Polar edges around a greasy groove: a binder design tutorial in questions

How do you grip a surface that is oily in the middle and polar around the rim? That is the problem here. The target is a UrcA family protein from a Deltaproteobacteria bacterium, possibly only one domain of it. Its site is built mostly from helices, with small and greasy side chains lying beside amides, histidines and acids. A binder has to cover the grease without stranding the polar groups. Everything below, structures and outcomes alike, is computed rather than measured, so experiments could tell a different story.

Target sequence: MLRTGSRLIVIGLGLGLAVGACKRDPAAAPPCGAVGSKLLVIARNNLDGGKAQHDDTTRRAVLAQLPAMRDALVHACEDTRWSEGVRRCMVAAVDHSAFEACRAQLTDAQRQALERRGSGSR

Starting binder sequence: MDFIAFFYLNFDGMSREEKRPISRFAIQEYEENPDDDVSALGPGARMRRNQYVEKFKRFLEEEAAQ

A model of the two together, with the target as the first chain:
């Protein structure tokens, strides 16, 4: 019994990539739009779960900024062609700390491009 | 990278009415969570967050002086 194969057989079942590939026919790589949608989810959760209570005016101002922030992120992702790995990392993130850790995978040029979009040159 | 980083990157494009509550929010978030886990990103990330928040504080100080 060369049961290295038992390990491979389990890997084959654990490759239940059926689970990982669970209806992932369009899941080759998530589009930049999905990254932006994840940002919105995380930002809203952070706003609701924040330690400080914010008055209605402040909360509404933050919520009003989220679509523009999402769009800026999506455009940066598209313009500098963020890698498949970065996009998967961000979409899989469960909180802002995990999402931020994914940004460490961006190249310096990609980070700089994102920062330039925020500089507001009119 | 969280709210603070994104608001910093987009701050100059905001209207004054947006800048005020956004600045208050960002400062309060920083004071409540001054250094969440930024160690994975290195010491420069902590310094940048502080610098971002100083911009928001300066805006509110300047506005109050008017």
């Amino acid at each position: 019994m060369l049961r290295t194969g038992s390990r491979l057989i389990v890997i084959g079942l654990g490759l239940g990539l059926a689970v990982g590939a669970c209806k992932r026919d369009p899941a080759a790589a998530p589009p930049c739009g999905a990254v932006g949608s994840k940002l919105l989810v995380i930002a809203r959760n952070n706003l609701d779960g924040g330690k400080a209570q914010h008055d209605d005016t402040t909360r509404r101002a933050v919520l009003a900024q989220l679509p523009a922030m999402r769009d800026a992120l999506v455009h940066a992702c598209e313009d500098t062609r963020w890698s498949e790995g970065v996009r998967r990392c961000m979409v899989a993130a469960v909180d802002h700390s995990a999402f931020e850790a994914c940004r460490a995978q961006l190249t310096d040029a990609q980070r700089q491009a994102l920062e330039r979009r925020g500089s507001g040159s009119r | 990278m969280d709210f603070i980083a994104f608001f910093y990157l987009n701050f100059d494009g905001m209207s004054r009415e947006e800048k005020r509550p956004i600045s208050r929010f960002a400062i309060q978030e920083y004071e409540e969570n001054p250094d969440d886990d930024v160690s994975a990103l290195g010491p420069g990330a902590r310094m940048r967050r502080n610098q971002y928040v100083e911009k928001f504080k300066r805006f509110l100080e300047e506005e109050a002086a008017q």

The binder is a small protein of three helices. In the starting model, helix 1 lies along the target's V62, Q65, M69 and E115, while helix 2 covers T58, A61 and H54. The loop after helix 2 reaches K51 and E100. Helix 3 makes no steady contact with the target. Each variant below is compared with the parent, meaning the best design so far. Try guessing before you read each answer.

1. Q: Binder residue F7 sits in helix 1, with its ring against V62 and Q65 of the target. If we swap in the F7I variant, does the binder hold onto the target any differently?
A: Yes, it is predicted to lose its hold, and by a wide margin, so the parent stays as it was. The model offers no binding arrangement it trusts, which leaves no new contacts to read. A likely reason is that isoleucine, smaller and without a ring, fills this spot less well.

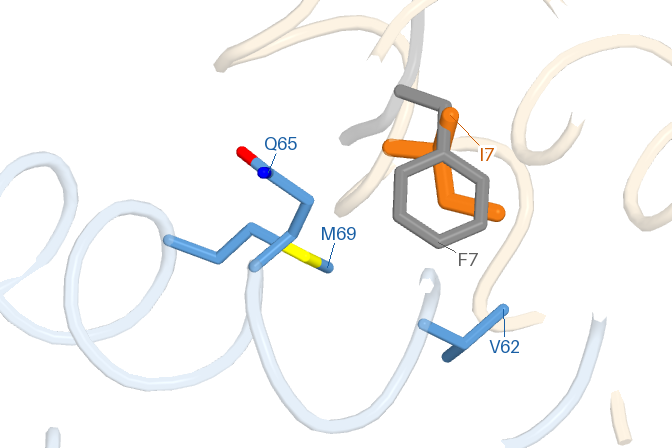
Close-up of F7I near target residues V62, Q65 and M69, with the old side chain in gray, the new one in orange and the target in blue. In every panel, a dashed line is a polar contact in that particular model; the text goes by what most predictions agree on, which may be fewer bonds.

2. Q: F3, also in helix 1, rests on the target's A43, N46, L47 and V62. Is F3R something I'd regret ordering, binding-wise?
A: Probably; binding is predicted to get worse, and the parent keeps F3. No trustworthy placement comes back for R3, so its contacts are unknown. Perhaps a long, positively charged side chain is a poor substitute for a greasy ring beside A43, L47 and V62.

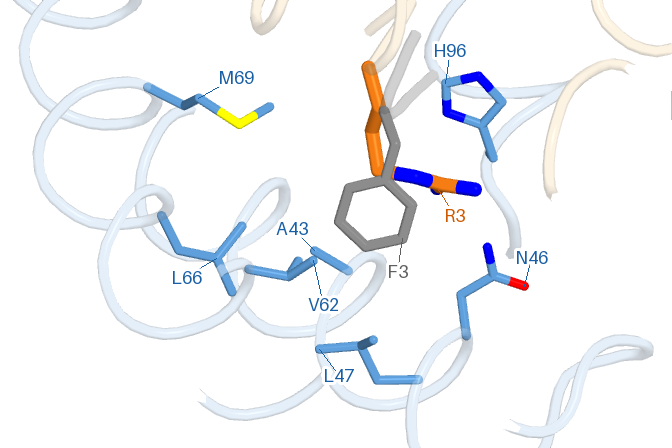
Close-up of F3R with target residues A43, N46, L47, V62, L66, M69 and H96.

3. Q: The same F3, touching the same four target residues, now gets the opposite charge. Does binding survive F3E intact?
A: Yes, and it is predicted to improve, so E3 joins the parent. E3 hydrogen-bonds to the target's N46 and lies against M69. Nearby, F6 now reaches G118, L9 touches S119, and the side chain of N10 hydrogen-bonds to the backbone of G118. The gain may come from giving polar N46 a polar partner.

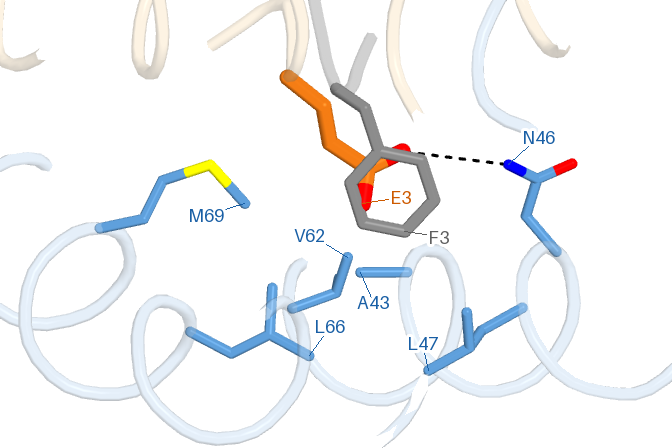
Close-up of F3E with target residues A43, N46, L47, V62, L66 and M69.

4. Q: F25, in helix 2, nestles against L47, H54, T58 and V62 of the target. What's F25W likely to do to binding?
A: Likely diminish it, and heavily, according to the prediction. The parent keeps F25. The model can't settle on a way for this variant to bind, so W25 has no contacts to report. Tryptophan is also aromatic but larger, so one guess is that the space here is already full.

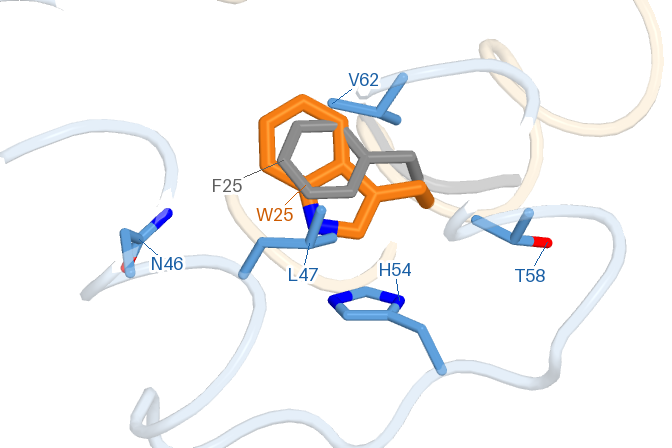
Close-up of F25W, laid onto the earlier design's pose, with target residues N46, L47, H54, T58 and V62.

5. Q: Two helix 2 residues change together. P21 sits on the target's T57, T58 and A61, and E29 hydrogen-bonds to N46 and H54. If we swap in the P21L and E29H variant, does the binder hold onto the target any differently?
A: Yes, it is predicted to hold far less well, and neither replacement is kept. No dependable interface is modelled. Losing the acid that pairs with N46 and H54 could hurt, but the two replacements came together, so neither can be blamed alone.

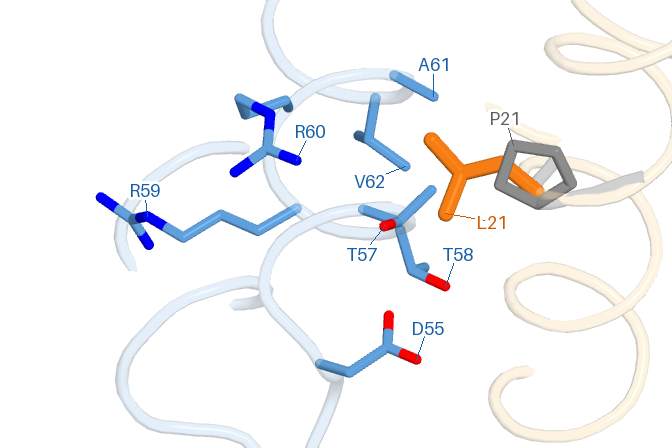
Close-up of P21L, laid onto the earlier design's pose, with target residues D55, T57, T58, R59, R60, A61 and V62.

6. Q: L9, in helix 1, lies on G118 and S119 of the target. D37, in the loop after helix 2, only grazes H96 and S97. Is L9K with D37S something I'd regret ordering, binding-wise?
A: No, the pair is predicted to improve binding, and both replacements enter the parent. K9 stays on G118 and S119, and its side chain adds a hydrogen bond to the backbone of E115. S37 grazes the same residues D37 did. A positive charge near acidic E115 plausibly helps, though D37S may share the credit.

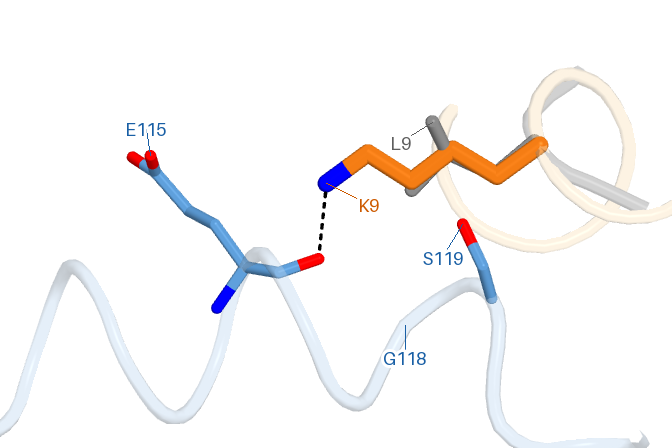
Close-up of L9K with target residues E115, G118 and S119.

7. Q: Now a variant with four replacements: F6L, K9L, I22A and A40L. In the parent, F6 touches A68, M69 and G118; K9 holds E115, G118 and S119; I22 covers A61 and V62; and A40, in a loop, has no steady partner on the target. Does binding survive all this intact?
A: No, it is predicted to weaken severely, and the parent is unchanged. The model finds no reliable interface. Trimming F6 and I22 removes greasy bulk, which could matter, but four replacements at once can't be told apart.

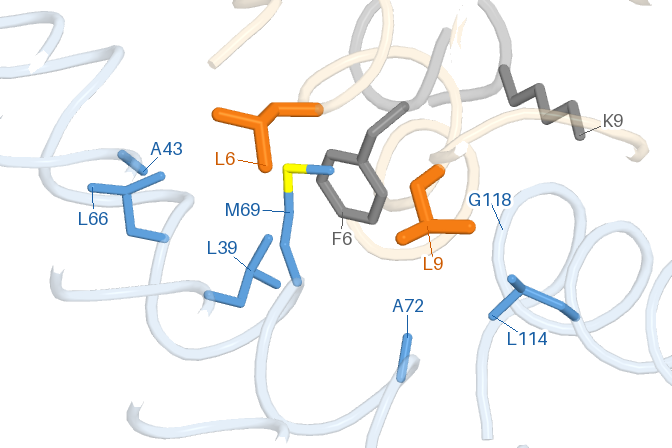
Close-up of F6L and K9L with target residues L39, A43, L66, M69, A72, L114 and G118.

8. Q: I22, in helix 2, sits on the target's A61 and V62, and L41, in the loop, brushes E100. What's I22F with L41F likely to do to binding?
A: Likely diminish it by a large amount, as modelled, so I22 and L41 stay. Again there is no arrangement to trust, and so no new contacts. Phenylalanine is larger than either residue it replaces and may crowd one of these spots, but this variant can't say which.

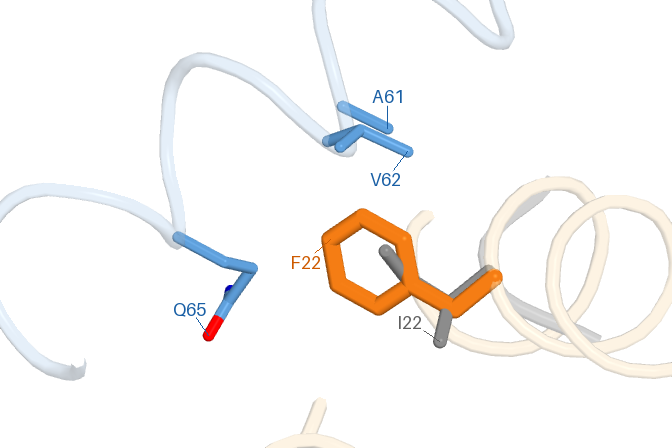
Close-up of I22F, laid onto the earlier design's pose, with target residues A61, V62 and Q65.

9. Q: Four more at once: D2Q, E18Q, I22L and E29F. The backbone of D2 hydrogen-bonds to E100 on the target, E18 grazes Q65, I22 covers A61 and V62, and E29 hydrogen-bonds to N46. If we swap in this variant, does the binder hold onto the target any differently?
A: Yes, it is predicted to hold much less well, and none of the four is kept. Yet Q2 keeps the backbone bond, touches L39 and hydrogen-bonds to R103, and L22 adds Q65. F29 lies on N46 and H96 without the old hydrogen bond, while M1 lets go of M69. Losing E29's polar link may matter, but the contacts as a whole don't explain so large a drop.

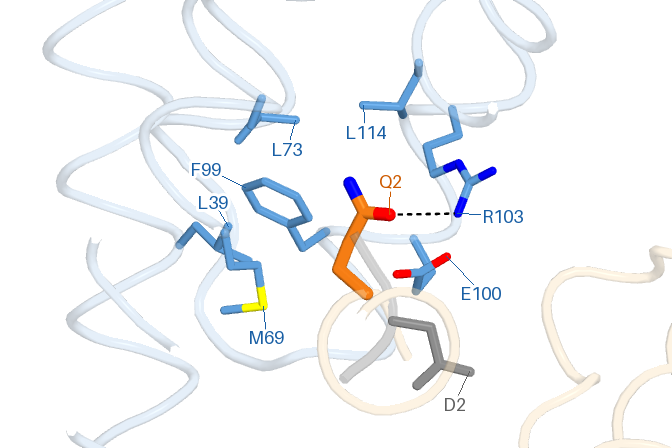
Close-up of D2Q with target residues L39, M69, L73, F99, E100, R103 and L114.

10. Q: F6, in helix 1, lies against A68, M69 and G118 of the target, and S37, in the loop, grazes H96 and S97. Is F6Y with S37D something I'd regret ordering, binding-wise?
A: Probably; binding is predicted to get far worse, and the parent stands. The binder is modelled in a different place, with Y6 against P30, P31, A34 and V91 and D37 without a steady partner. Tyrosine's added hydroxyl may not suit the greasy spot F6 fills, though S37D changed too.

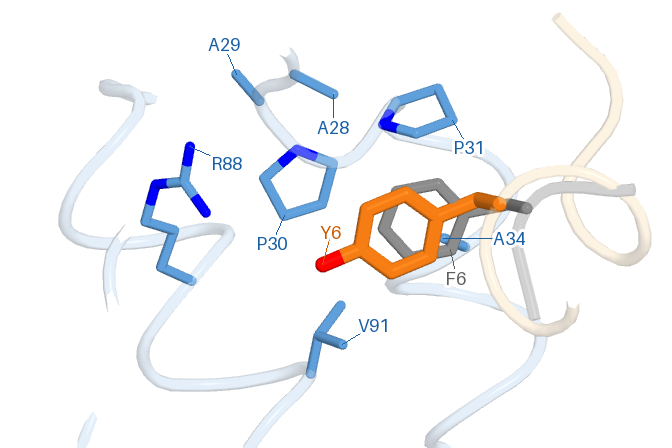
Close-up of F6Y, with the old binder laid onto the new pose, near target residues A28, A29, P30, P31, A34, R88 and V91.

11. Q: Back to F7, which in the current parent touches the target's Q65. Does binding survive F7H intact?
A: No, it is predicted to weaken greatly, and F7 stays. H7 still touches Q65, so the listed contact doesn't explain the loss. Histidine keeps a ring but is more polar, which suggests that this position needs greasiness as well as a ring.

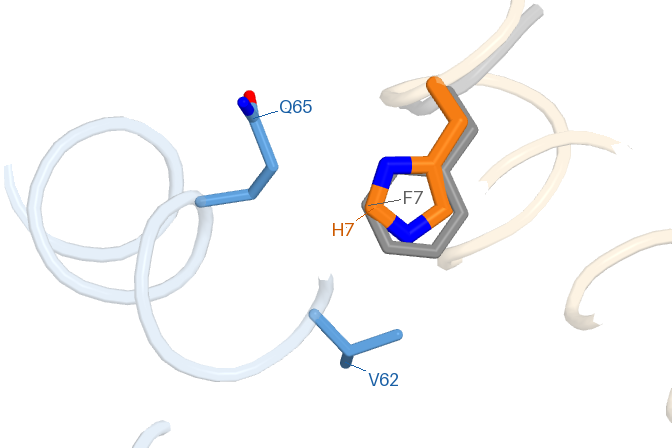
Close-up of F7H with target residues V62 and Q65.

12. Q: Q28, in helix 2, hydrogen-bonds to H54 of the target and lies against it. What's Q28R likely to do to binding?
A: Likely enhance it, the model says, and R28 joins the parent. R28 still lies on H54, now also touches A52, and its side chain hydrogen-bonds to the backbone of Q53. The longer, charged side chain probably reaches more of this polar loop.

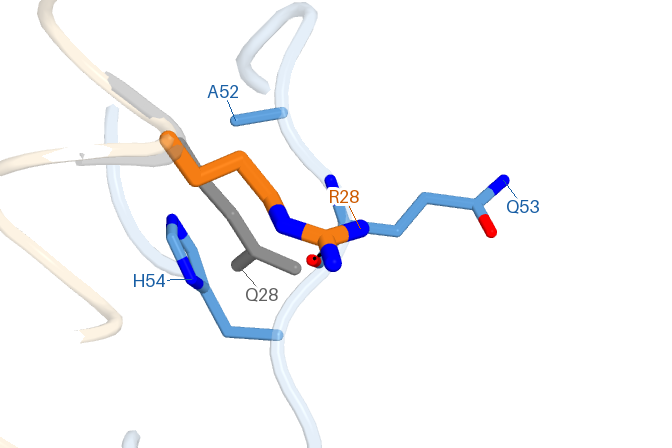
Close-up of Q28R with target residues A52, Q53 and H54.

13. Q: G44 and N50 are both in helix 3, with no steady contact to the target. If we swap in the G44A and N50K variant, does the binder hold onto the target any differently?
A: Not really; it is predicted to bind about the same, and the parent isn't updated. Neither new residue finds a steady partner. Elsewhere E18 gains a hydrogen bond to Q65, while M1 loses G118 and N10 loses S119. Little change is what you'd expect from residues that don't face the target.

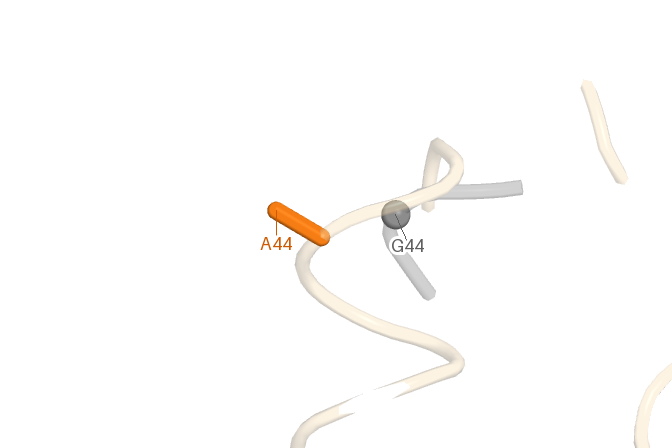
Close-up of G44A, where no target residue is near enough to be drawn.

14. Q: A26, in helix 2, has no steady contact with the target, and D36, in the loop, only brushes S97. Is A26G with D36A something I'd regret ordering, binding-wise?
A: No, binding is predicted to improve, and both replacements move into the parent. Neither G26 nor A36 makes a steady contact. E29 now lies on H54 and S37 on E100, while M1 leaves G118. These small shifts don't clearly account for the gain, nor do they show which replacement brought it.

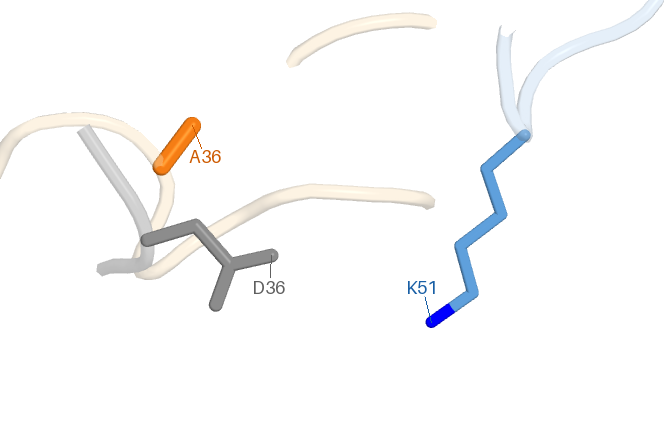
Close-up of D36A with target residue K51.

15. Q: Four replacements again: E3F, K9L, R28K and K57R. E3 touches M69 on the target, K9 lies on G118 and S119, R28 touches A52 and H54 and bonds to the backbone of Q53, and K57, in helix 3, has no steady partner. Does binding survive them intact?
A: No, it is predicted to weaken drastically, and the parent keeps its residues. F3 spreads over A43, V62, L66 and M69, L9 keeps only S119, and K28 still bonds to the backbone of Q53 while touching Q53 and H54. R57 remains without a partner. Elsewhere P21 loses T57 and T58, and E29 loses its bond to N46. Those losses may contribute, but no single replacement can be blamed.

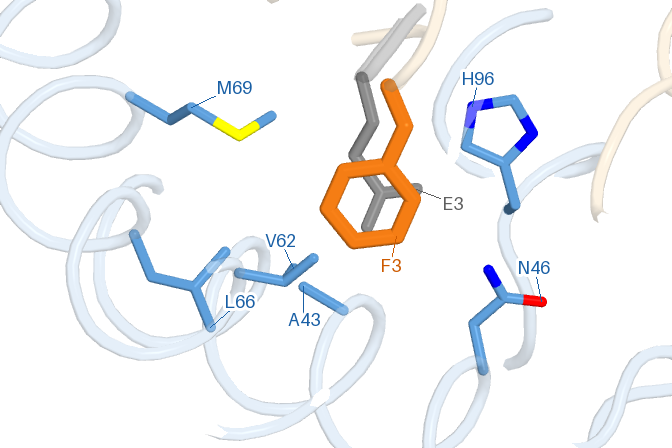
Close-up of E3F with target residues A43, N46, V62, L66, M69 and H96.

16. Q: R16 and I27, both in helix 2, have no steady contact with the target. What's R16P with I27V likely to do to binding?
A: Likely diminish it strongly, by prediction, so neither is kept. P16 and V27 gain no steady contact, and the whole binder is modelled in a different pose. Proline restricts the backbone and may disturb the helix, which would make it the likelier culprit, but this pair alone can't prove it.

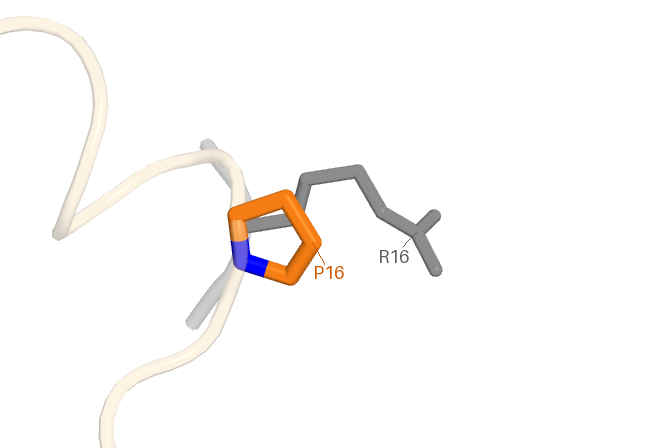
Close-up of R16P, with the old binder laid onto the new pose and no target residue near enough to be drawn.

17. Q: K57, in helix 3, appears again, this time alone and still without a steady partner on the target. If we swap in the K57R variant, does the binder hold onto the target any differently?
A: Not really; the prediction is about the same as before, and K57 stays. R57 finds no steady partner either, and S37 stops touching E100. One positive residue has replaced another away from the interface, so a flat result is unsurprising.

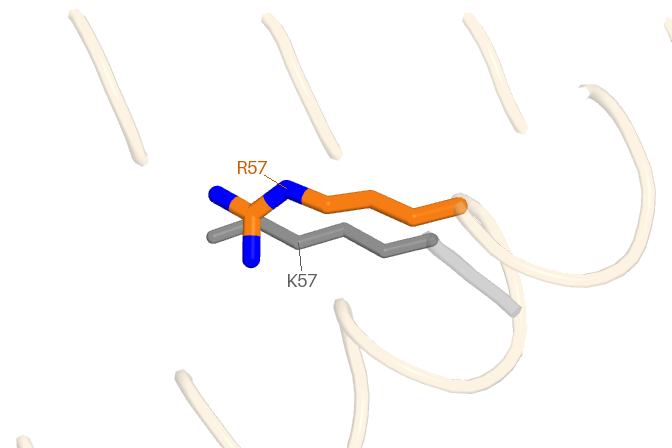
Close-up of K57R, where no target residue is near enough to be drawn.

18. Q: Last, A5S, I27V, G44A and N50K together. A5 is in helix 1, I27 in helix 2, and G44 and N50 in helix 3; none has a steady contact with the target. Is this variant something I'd regret ordering, binding-wise?
A: No, it is predicted to improve binding, and all four replacements are carried forward. None of the new residues touches the target steadily. Elsewhere M1 gains A72 but loses L114, E3 gains A43 and a hydrogen bond to H96, and S37 loses E100. E3's new bond may help, but the contacts don't show which replacement caused it. G44A and N50K made little difference as a pair in an earlier parent.

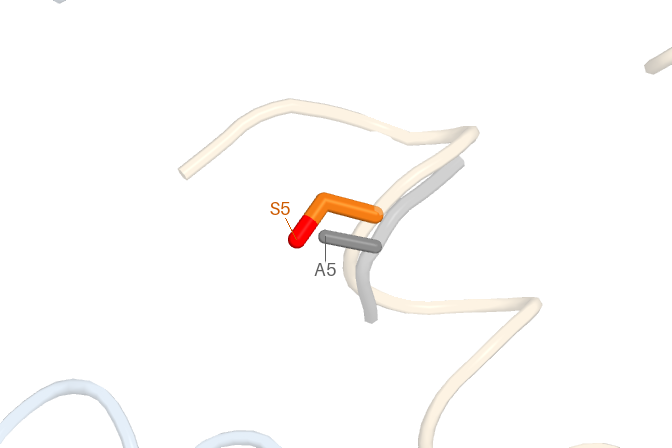
Close-up of A5S, where no target residue is near enough to be drawn.

This last variant is the overall best. It carries F3E, A5S, L9K, A26G, I27V, Q28R, D36A, D37S, G44A and N50K, and it is predicted to bind far better than the starting design, through an interface the model is confident in.

Final binder sequence: MDEISFFYKNFDGMSREEKRPISRFGVREYEENPDASVSALGPAARMRRKQYVEKFKRFLEEEAAQ

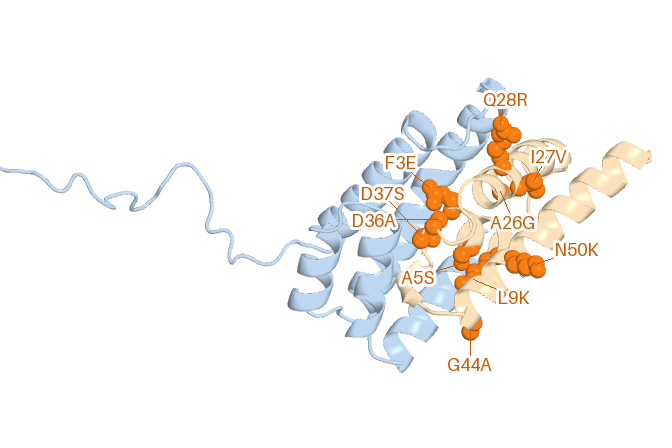
The whole final complex, with the target in pale blue, the binder in pale orange and the side chains that differ from the start as orange spheres.

So what does this target want from a binder? The predictions favor a greasy core with polar and charged residues placed around it.

In the core, position 7 favors phenylalanine against V62 and Q65; isoleucine and histidine, each tried alone, both fared far worse. Position 25 favors phenylalanine too, between L47, H54, T58 and V62, and the larger tryptophan did badly on its own. Keeping F6 on M69, I22 on A61 and V62, and P21 on T57, T58 and A61 looks sensible, but every replacement there came in company, so that advice is less certain.

Around the core, match the target's polar groups. Position 3 favors glutamate, near N46 and H96: it beat phenylalanine directly, while arginine did worse than phenylalanine. Position 28 favors arginine over glutamine, reaching H54 and the backbone of Q53. Lysine at position 9 forms a salt bridge with E115 in the final model, and both variants that put leucine back fared far worse, though always alongside other replacements. E29 bonds to N46 and H54, and is worth keeping on similar, unisolated evidence.

Avoid swapping the core phenylalanines for other shapes or more polar rings, and be wary of proline at position 16, where the evidence is again shared. Residues that don't touch the target deserve some care too. K57R changed little, yet other replacements out of contact came with predicted gains that the contacts can't explain.